The target is the PerC transcriptional activator from Enterobacterales.

Target sequence: MTAEKAEALELAGLWRRAARCWLDVMDSSTDDAERERLALRRQHCIAMANGITPDQRRYQNKQRYREQQSGAGY

Starting binder sequence: SPRWVRRLARLVRLFPEMAPEGERLLARYGGRVARNPRLAGALDRRVRAVARELRETGDLEAVARKVRRLFILYVMPYYEDERLGAWAADDAQ

In silico complex, binder last:
Amino acid sequence: MTAEKAEALELAGLWRRAARCWLDVMDSSTDDAERERLALRRQHCIAMANGITPDQRRYQNKQRYREQQSGAGY
Amino acid sequence: SPRWVRRLARLVRLFPEMAPEGERLLARYGGRVARNPRLAGALDRRVRAVARELRETGDLEAVARKVRRLFILYVMPYYEDERLGAWAADDAQ
């Protein structure tokens, strides 16, 4: 799978397929900064596939960030 | 189970807030990561580096942040993919 294919699926509105394609792209990356960018893009596809609004997505992202910070006083 | 999975599980157990979920995620998805030799190799190196940092510095807060980041980058994508697959089945087609 290539990033070009994942992007084409996004443009076609095929969000579930795009999210799975982004996972395949992530599977070939071992650079953590790249993986973080890919993970965020994939999470956007998952939100669109589930019908989550932009406001709901911002709220959910804030909660994920808070959970990342909470266990050891991040 | 691969050595890196066991080592990461031991690191997770140091942090009571994350340990129950972290161990469950590793039990369920660790094998999926291990099937990709490049990812398994990269994750093995990172887990060993975190374990070394704990040994050398004792900085539990830094170790906890790095452990959580490893889960976010390497384990959570498979959890999310499984849930996405369940949603697709509900949609039919």

All structures and outcomes described here are computed predictions, and none has been measured in an experiment.

Problem: Binder Ile72, in helix 4, has no lasting contact with the target. How does Ile72Arg compare with its parent, the starting design?

Solution: The calculation favors the swap, and this candidate becomes the parent. Arg72 forms a salt bridge with target Glu36, while binder Met18, Glu21 and Gly22 pick up contacts with target Tyr74. A long, positive side chain probably helps by reaching a carboxylate that isoleucine cannot pair with.

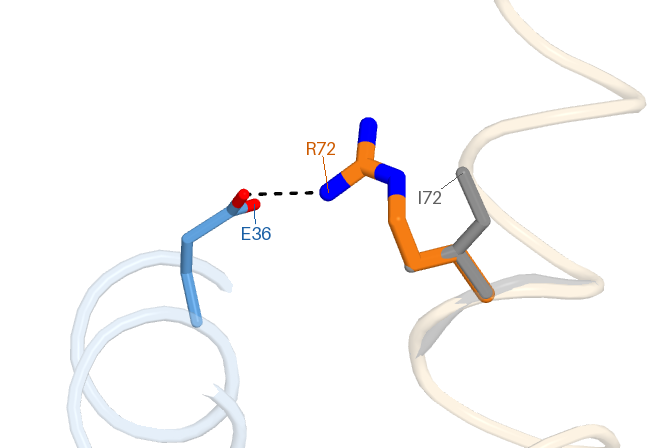
Ile72Arg beside target Glu36, with the old binder laid onto the new pose, the old side chain in gray, the new one in orange and the target residue in blue. Throughout, dashed lines are the polar contacts of just the one model drawn; the discussion ignores those that don't recur across predictions.

Problem: Trp87, in binder helix 5, rests against target Arg16 and Asn50. What does Trp87Ala do?

Solution: The prediction is about the same, so the parent stays. Ala87 only grazes target Arg16, and binder Met18 loses its backbone hydrogen bond to target Tyr74. Despite its size, the indole ring seems to contribute little overall.

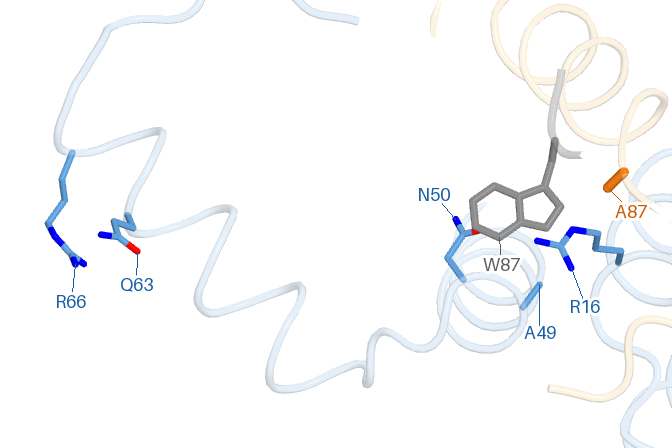
Trp87Ala with target Arg16, Ala49, Asn50, Gln63 and Arg66.

Problem: Binder Leu73, in helix 4, lies against target Asp32 and Glu36 and has a backbone hydrogen bond to Arg35. Binder Trp87 touches target Arg16 and Asn50. How does Leu73Ile/Trp87Ser fare?

Solution: This candidate is favored, and both swaps are carried forward. Ile73 keeps the leucine's contacts and adds packing against target Arg35, while binder Arg69 settles against target Asp32. Ser87 hardly reaches target Arg16. Isoleucine's branching may fit this stretch of target helix better, though neither swap is tested alone.

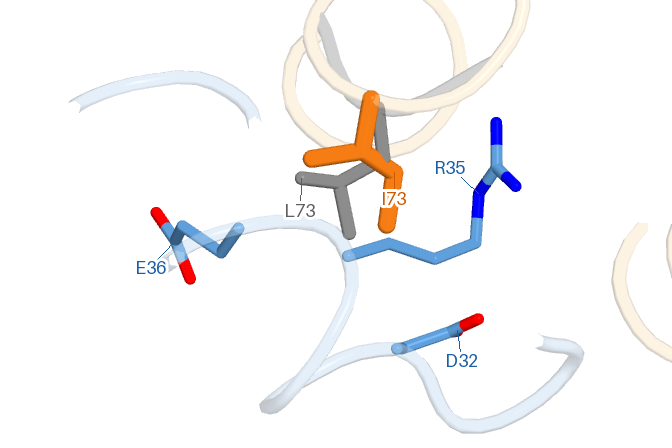
Leu73Ile with target Asp32, Arg35 and Glu36, the old binder overlaid on the new pose.

Problem: Target Tyr74 shares a backbone hydrogen bond with Gly22 in binder helix 2 and touches Phe71 in binder helix 4. What follows from Gly22Ile/Phe71Val?

Solution: The calculation has no clear preference, and the parent is kept. Neither new residue holds a target contact, and binder Met18, Glu21 and Leu25 also let go of target Tyr74. Binder Asp91 gains a salt bridge with target Arg16. Either the contacts with the target's last residue are worth little, or the new bridge offsets their loss.

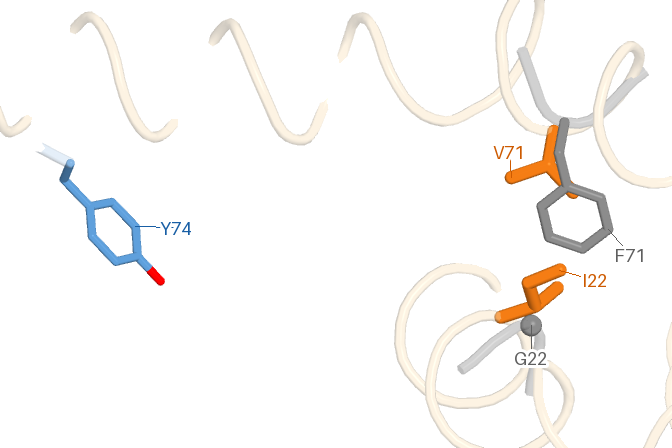
Gly22Ile/Phe71Val with target Tyr74.

Problem: Binder Gly22 has its backbone hydrogen bond to target Tyr74, and Ala42, in binder helix 3, sits against target Thr30. What is the effect of Gly22Ala/Ala42Phe?

Solution: The pair is disfavored and set aside. Ala22 keeps the hydrogen bond and adds packing on target Tyr74, and Phe42 still meets Thr30. Binder Leu39 and Arg68 gain contacts with target Thr30 and Gly71, respectively. These gains do not explain the result, although a phenyl ring may be too bulky beside the Thr30 loop.

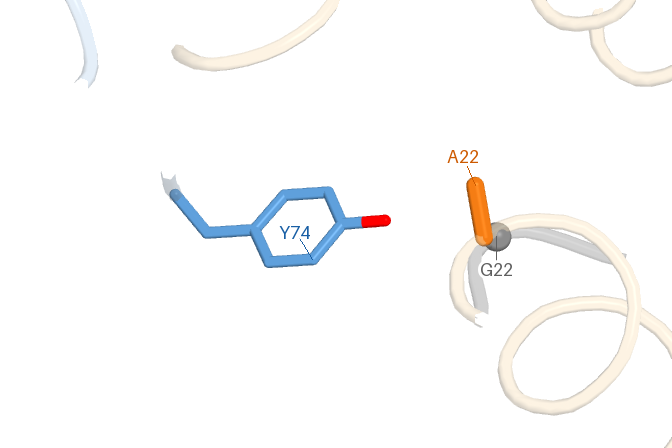
Gly22Ala with target Tyr74, the old binder overlaid on the new pose.

Problem: Glu21, in binder helix 2, touches target Tyr74, while Ala89, in binder helix 5, has no regular partner on the target. Where does Glu21Asp/Ala89Leu land?

Solution: It comes out level with the parent, which stays. The shorter Asp21 loses target Tyr74, and Leu89 finds no lasting contact. The packing at binder position 21 appears dispensable.

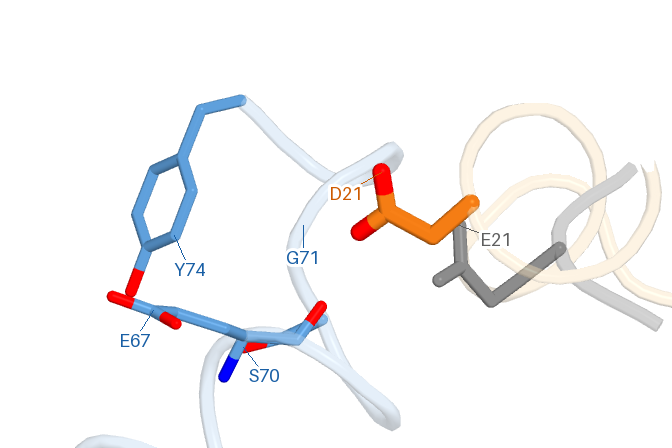
Glu21Asp with target Glu67, Ser70, Gly71 and Tyr74.

Problem: Binder Ala42 rests on target Thr30, and binder Ala89 has no steady contact. How does Ala42Leu/Ala89Leu compare with the parent?

Solution: The calculation disfavors it. Leu42 still touches target Thr30, as binder Leu39 now does, and binder Arg68 meets target Gln68. Since Ala89Leu was tolerated in the previous candidate, suspicion falls on position 42. Both candidates that enlarge it lose ground, suggesting that a small residue lets helix 3 sit more comfortably against the target loop.

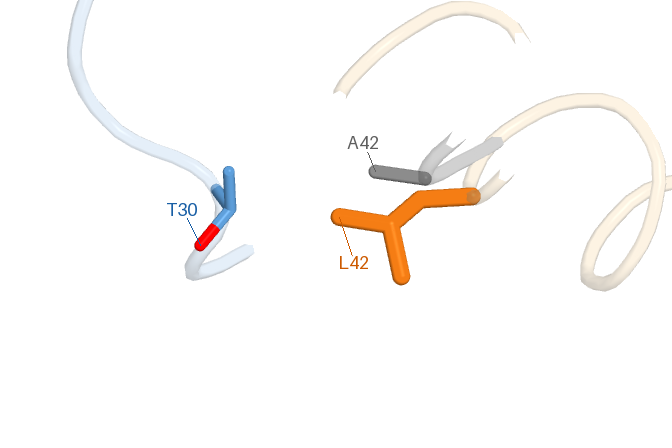
Ala42Leu with target Thr30.

Problem: Arg69, in binder helix 4, lies against target Asp32 and forms a salt bridge with Glu36. Ala88, in binder helix 5, has no lasting contact. What happens with Arg69Met/Ala88Ile?

Solution: This candidate is disfavored, leaving the parent in place. Met69 only brushes target Asp32 and Glu36, and binder Glu80 loses a hydrogen bond to target Gln43. Ile88 gains packing against target Arg16 and Arg20. The likeliest cost is the missing positive charge, since methionine cannot form a salt bridge with the acidic patch.

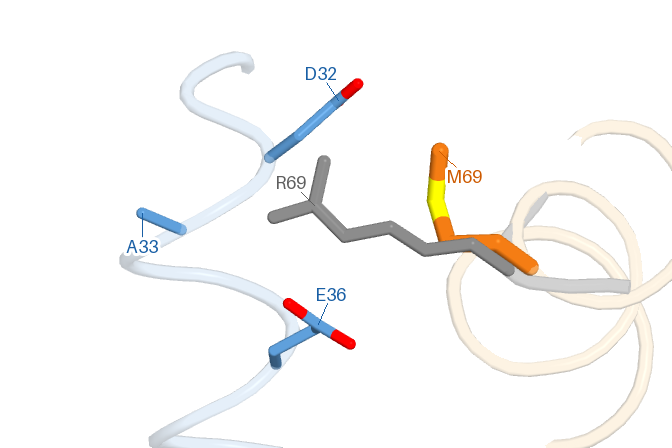
Arg69Met with target Asp32, Ala33 and Glu36.

Problem: Binder Glu21 leans on target Tyr74. What does reversing its charge with Glu21Arg do?

Solution: Little changes in the calculation, and the swap is not kept. Arg21 still touches target Tyr74 and adds a hydrogen bond to the backbone of target Ala72. The position seems to accept either charge, perhaps because it faces a mobile end of the target chain.

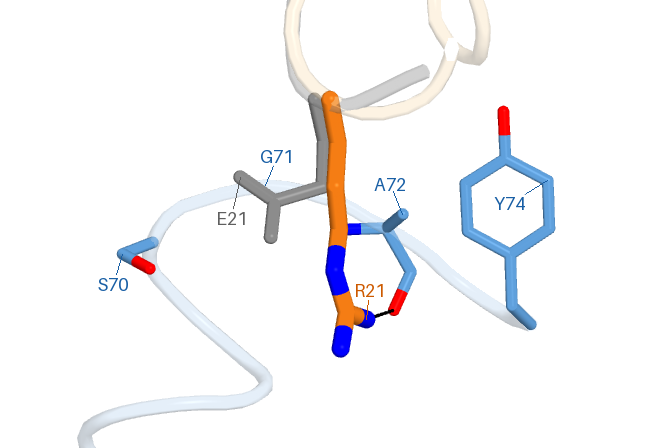
Glu21Arg with target Ser70, Gly71, Ala72 and Tyr74.

Problem: Binder Ile73 nestles against target Asp32, Arg35 and Glu36, with a backbone hydrogen bond to Arg35. Arg83, further along binder helix 4, has no steady partner. How does Ile73Asp/Arg83Asp fare?

Solution: It is strongly disfavored. The binder can no longer be placed reliably on the target, so there are no new contacts to read. Plausibly, Asp73 removes nonpolar packing and puts a negative charge beside target Asp32 and Glu36, though the charge reversal at binder position 83 may contribute.

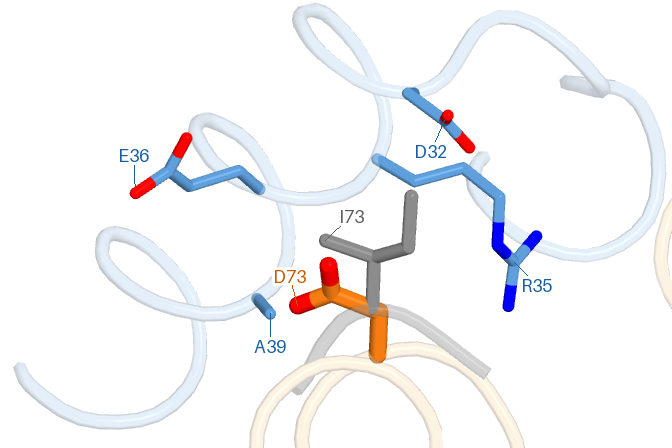
Ile73Asp with target Asp32, Arg35, Glu36 and Ala39.

Problem: Met18, in binder helix 2, meets target Tyr74 through packing and a backbone hydrogen bond. Asp81, in binder helix 4, forms salt bridges with target Arg20 and Arg42 and touches Leu23. What comes of Met18Ile/Asp81Tyr?

Solution: The calculation disfavors this pair by a wide margin. Ile18 preserves the methionine's contacts. Tyr81 lies against target Arg20 and Leu23, but the salt bridges are gone. That points to position 81, where a neutral ring is probably a poor substitute for a carboxylate between arginines.

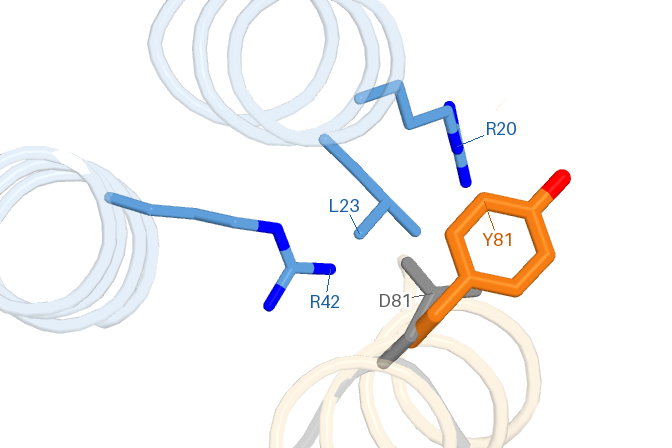
Asp81Tyr with target Arg20, Leu23 and Arg42.

Problem: Binder Phe71 touches target Tyr74, and binder Ile73 sits on target Asp32, Arg35 and Glu36. What is predicted for Phe71Arg/Ile73Asn?

Solution: The candidate is heavily disfavored, and the binder shifts on the target. Asn73 hydrogen-bonds to target Asp32, keeps the backbone bond to Arg35 and packs only on Glu36. Binder Arg71, Met18, Glu21 and Leu25 lose hold of target Tyr74, while binder Leu39 gains Thr30. A similar loss at target Tyr74 was tolerated with Gly22Ile/Phe71Val, so a polar residue at 73 is the likelier problem, though Arg71 cannot be cleared.

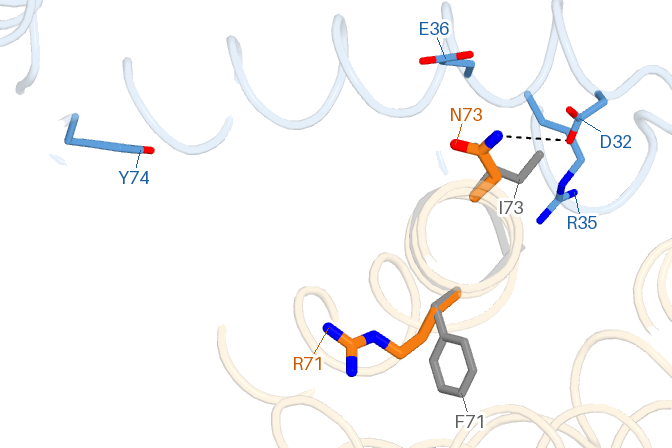
Phe71Arg/Ile73Asn with target Asp32, Arg35, Glu36 and Tyr74.

Problem: Binder Asp81 pairs with target Arg20 and Arg42 and touches Leu23. Ala86, in the binder loop after helix 4, has no lasting contact. What does Asp81Glu/Ala86Ser do?

Solution: Favored by the calculation, this candidate becomes the parent. Glu81 keeps the salt bridges and the Leu23 contact and adds packing against target Arg20. Ser86 only skims target Arg16 and Arg20. Glutamate's extra methylene may bring the same charge to the arginines with a better fit, but the two swaps are not separated.

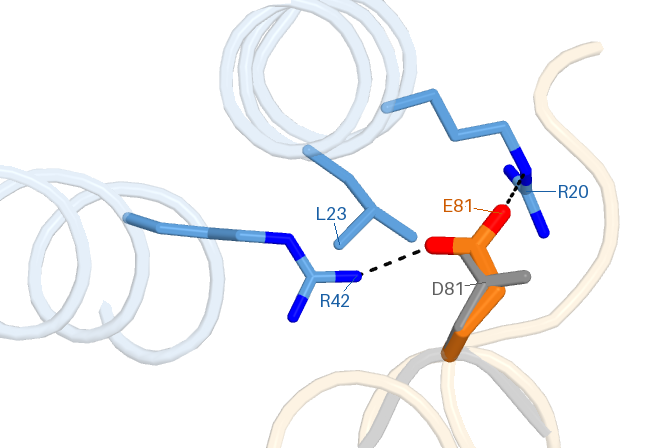
Asp81Glu with target Arg20, Leu23 and Arg42, the old binder overlaid on the new pose.

Problem: In this parent, neither Glu21 in binder helix 2 nor Met76 in helix 4 holds a target contact. How does Glu21Arg/Met76Gln compare?

Solution: The result is essentially a tie, and the parent stands. Neither new side chain engages the target. Binder Asp90 gains packing on target Trp15, while binder Arg68 and Phe71 lose target Tyr74 and binder Pro77 loses target Met26. Both swapped positions probably tolerate change because they lie outside the main contact surface.

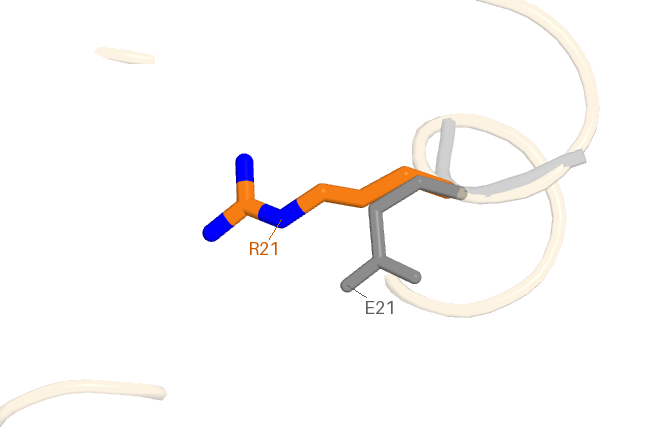
Glu21Arg, with no target residue near enough to be drawn.

Problem: Arg68, in binder helix 4, touches target Tyr74. Asp90, in binder helix 5, packs against target Leu14 and Arg16, hydrogen-bonds to the backbone of Trp15, Arg16 and Arg17, and forms salt bridges with those arginines. What follows from Arg68Ala/Asp90Ser?

Solution: The calculation disfavors the pair. Ala68 loses contact, Ser90 just grazes target Arg16 and Ala49, and binder Asp91 loses its salt bridge to target Arg17. A carboxylate suits the exposed backbone NH groups and arginines at the start of this target helix, so losing Asp90 is probably the larger cost.

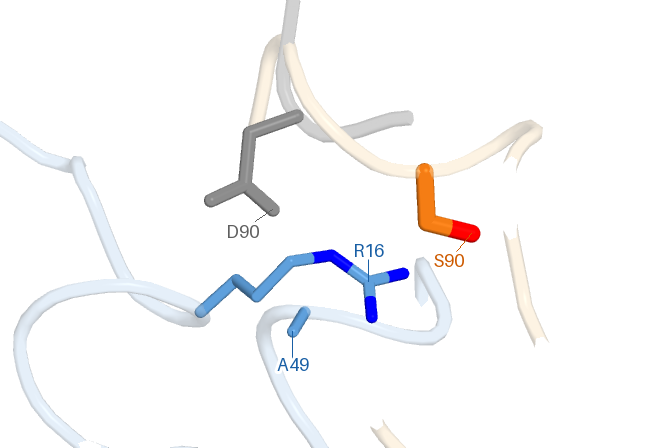
Asp90Ser with target Arg16 and Ala49, the old binder overlaid on the new pose.

Problem: Leu84, in binder helix 4, lies against target Arg16, Arg20 and Ile46, with a backbone hydrogen bond to Arg16. Binder Ser87 now meets target Arg17 through packing and a backbone hydrogen bond, and also hydrogen-bonds to Arg20. How does Leu84Ala/Ser87Trp fare?

Solution: It is sharply disfavored. Each new residue is left with only a glancing contact to target Arg16. Alanine is probably too short to fill the leucine's place beside target Ile46. Tryptophan was present at 87 in earlier parents, but it may not fit the closer approach that serine now makes, so either swap could be responsible.

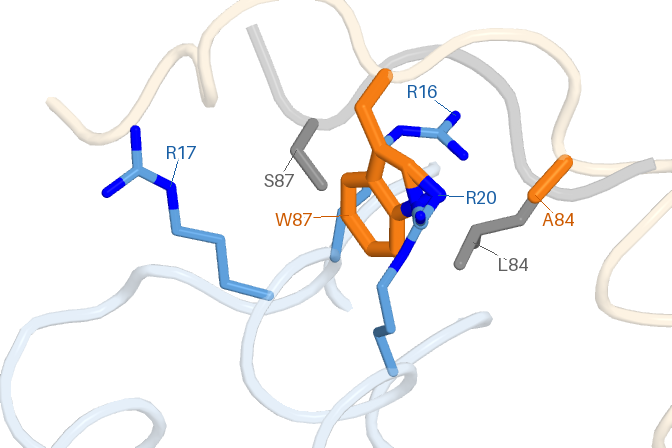
Leu84Ala/Ser87Trp with target Arg16, Arg17 and Arg20, the old binder overlaid on the new pose.

Problem: Leu39, in binder helix 3, rests against target Asp27. What is the effect of Leu39Gln?

Solution: This single swap is strongly disfavored by the calculation. Gln39 touches target Arg35 in place of Asp27. The binder's own Tyr74 loses its packing on target Asp32, and binder Arg68 loses target Tyr74. Leucine's nonpolar bulk may brace neighboring interface residues in a way that polar glutamine cannot.

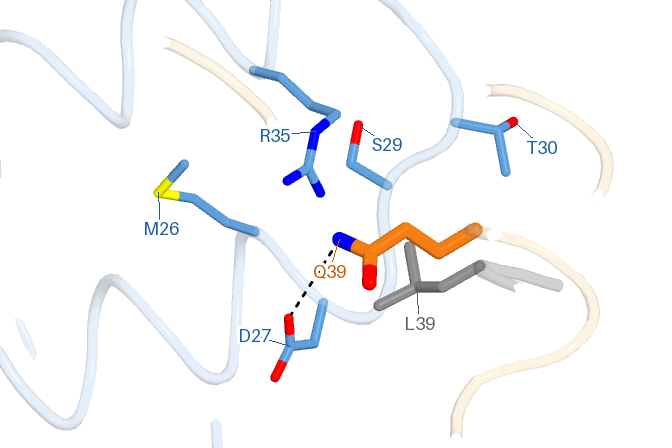
Leu39Gln with target Met26, Asp27, Ser29, Thr30 and Arg35.

Problem: Arg46, in binder helix 3, hydrogen-bonds to the backbone of target Thr30 and meets Asp32 through packing and a salt bridge. Binder Tyr74, in helix 4, hydrogen-bonds to target Asp32 and lies against it and Arg35. What happens with Arg46Ile/Tyr74Gln?

Solution: The candidate is heavily disfavored, and no dependable bound arrangement emerges. Both swaps replace partners of target Asp32, which suggests that the network around this acid anchors the complex. Their separate shares are unknown.

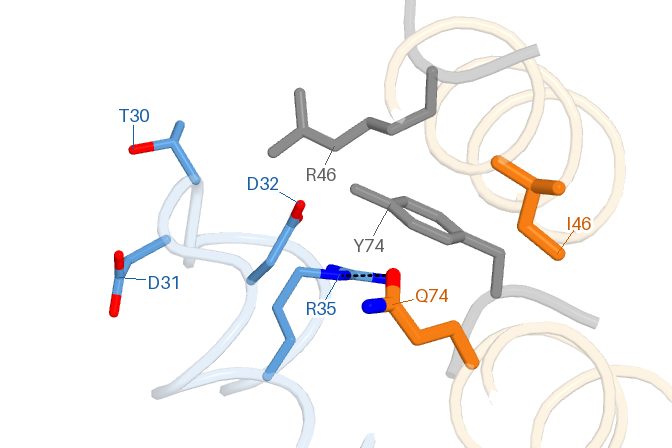
Arg46Ile/Tyr74Gln with target Thr30, Asp31, Asp32 and Arg35.

The best design overall carries Ile72Arg/Leu73Ile/Asp81Glu/Ala86Ser/Trp87Ser. The calculation favors it far above the starting design and predicts its interface with confidence.

Final binder sequence: SPRWVRRLARLVRLFPEMAPEGERLLARYGGRVARNPRLAGALDRRVRAVARELRETGDLEAVARKVRRLFRIYVMPYYEEERLGSSAADDAQ

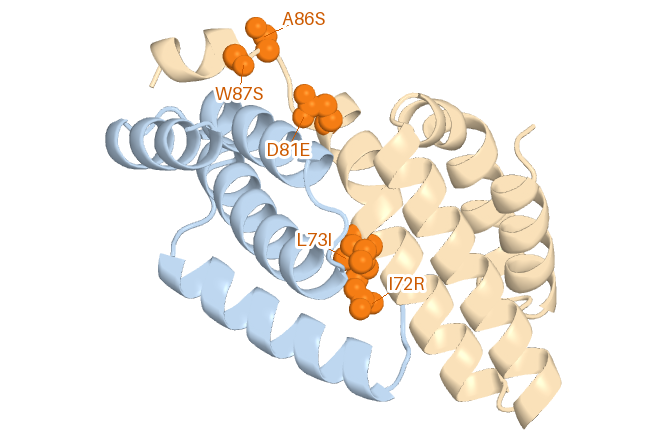
The whole final complex, with the target in pale blue, the binder in pale orange and the side chains that differ from the start as orange spheres.

Against PerC, the predictions favor a binder that matches two oppositely charged patches, mainly along its helix 4. The target's acidic Asp32 and Glu36 call for arginines at binder positions 46, 69 and 72, supported by a hydrogen bond from binder Tyr74. The target's basic Arg16, Arg17, Arg20 and Arg42 call for carboxylates, notably binder Glu81 and Asp90, with Glu80 and Asp91 alongside.

The predictions also favor aliphatic packing from binder Leu39, Ile73 and Leu84, a small residue at 42 and, in the final arrangement, serine at 87. Apart from Leu39 and Arg72, these preferences are inferred from paired swaps or modelled contacts. Binder Asn36, Arg38, Pro77 and Tyr78 also meet the target but are untested.

The changes to avoid are polar residues at binder positions 39 and 73, bulk at 42, trimming at 84 and removing the charges that face either patch. Contacts with the target's terminal Tyr74 can come and go with little predicted effect, so they appear to matter less than matched charges and close packing along the target's helices.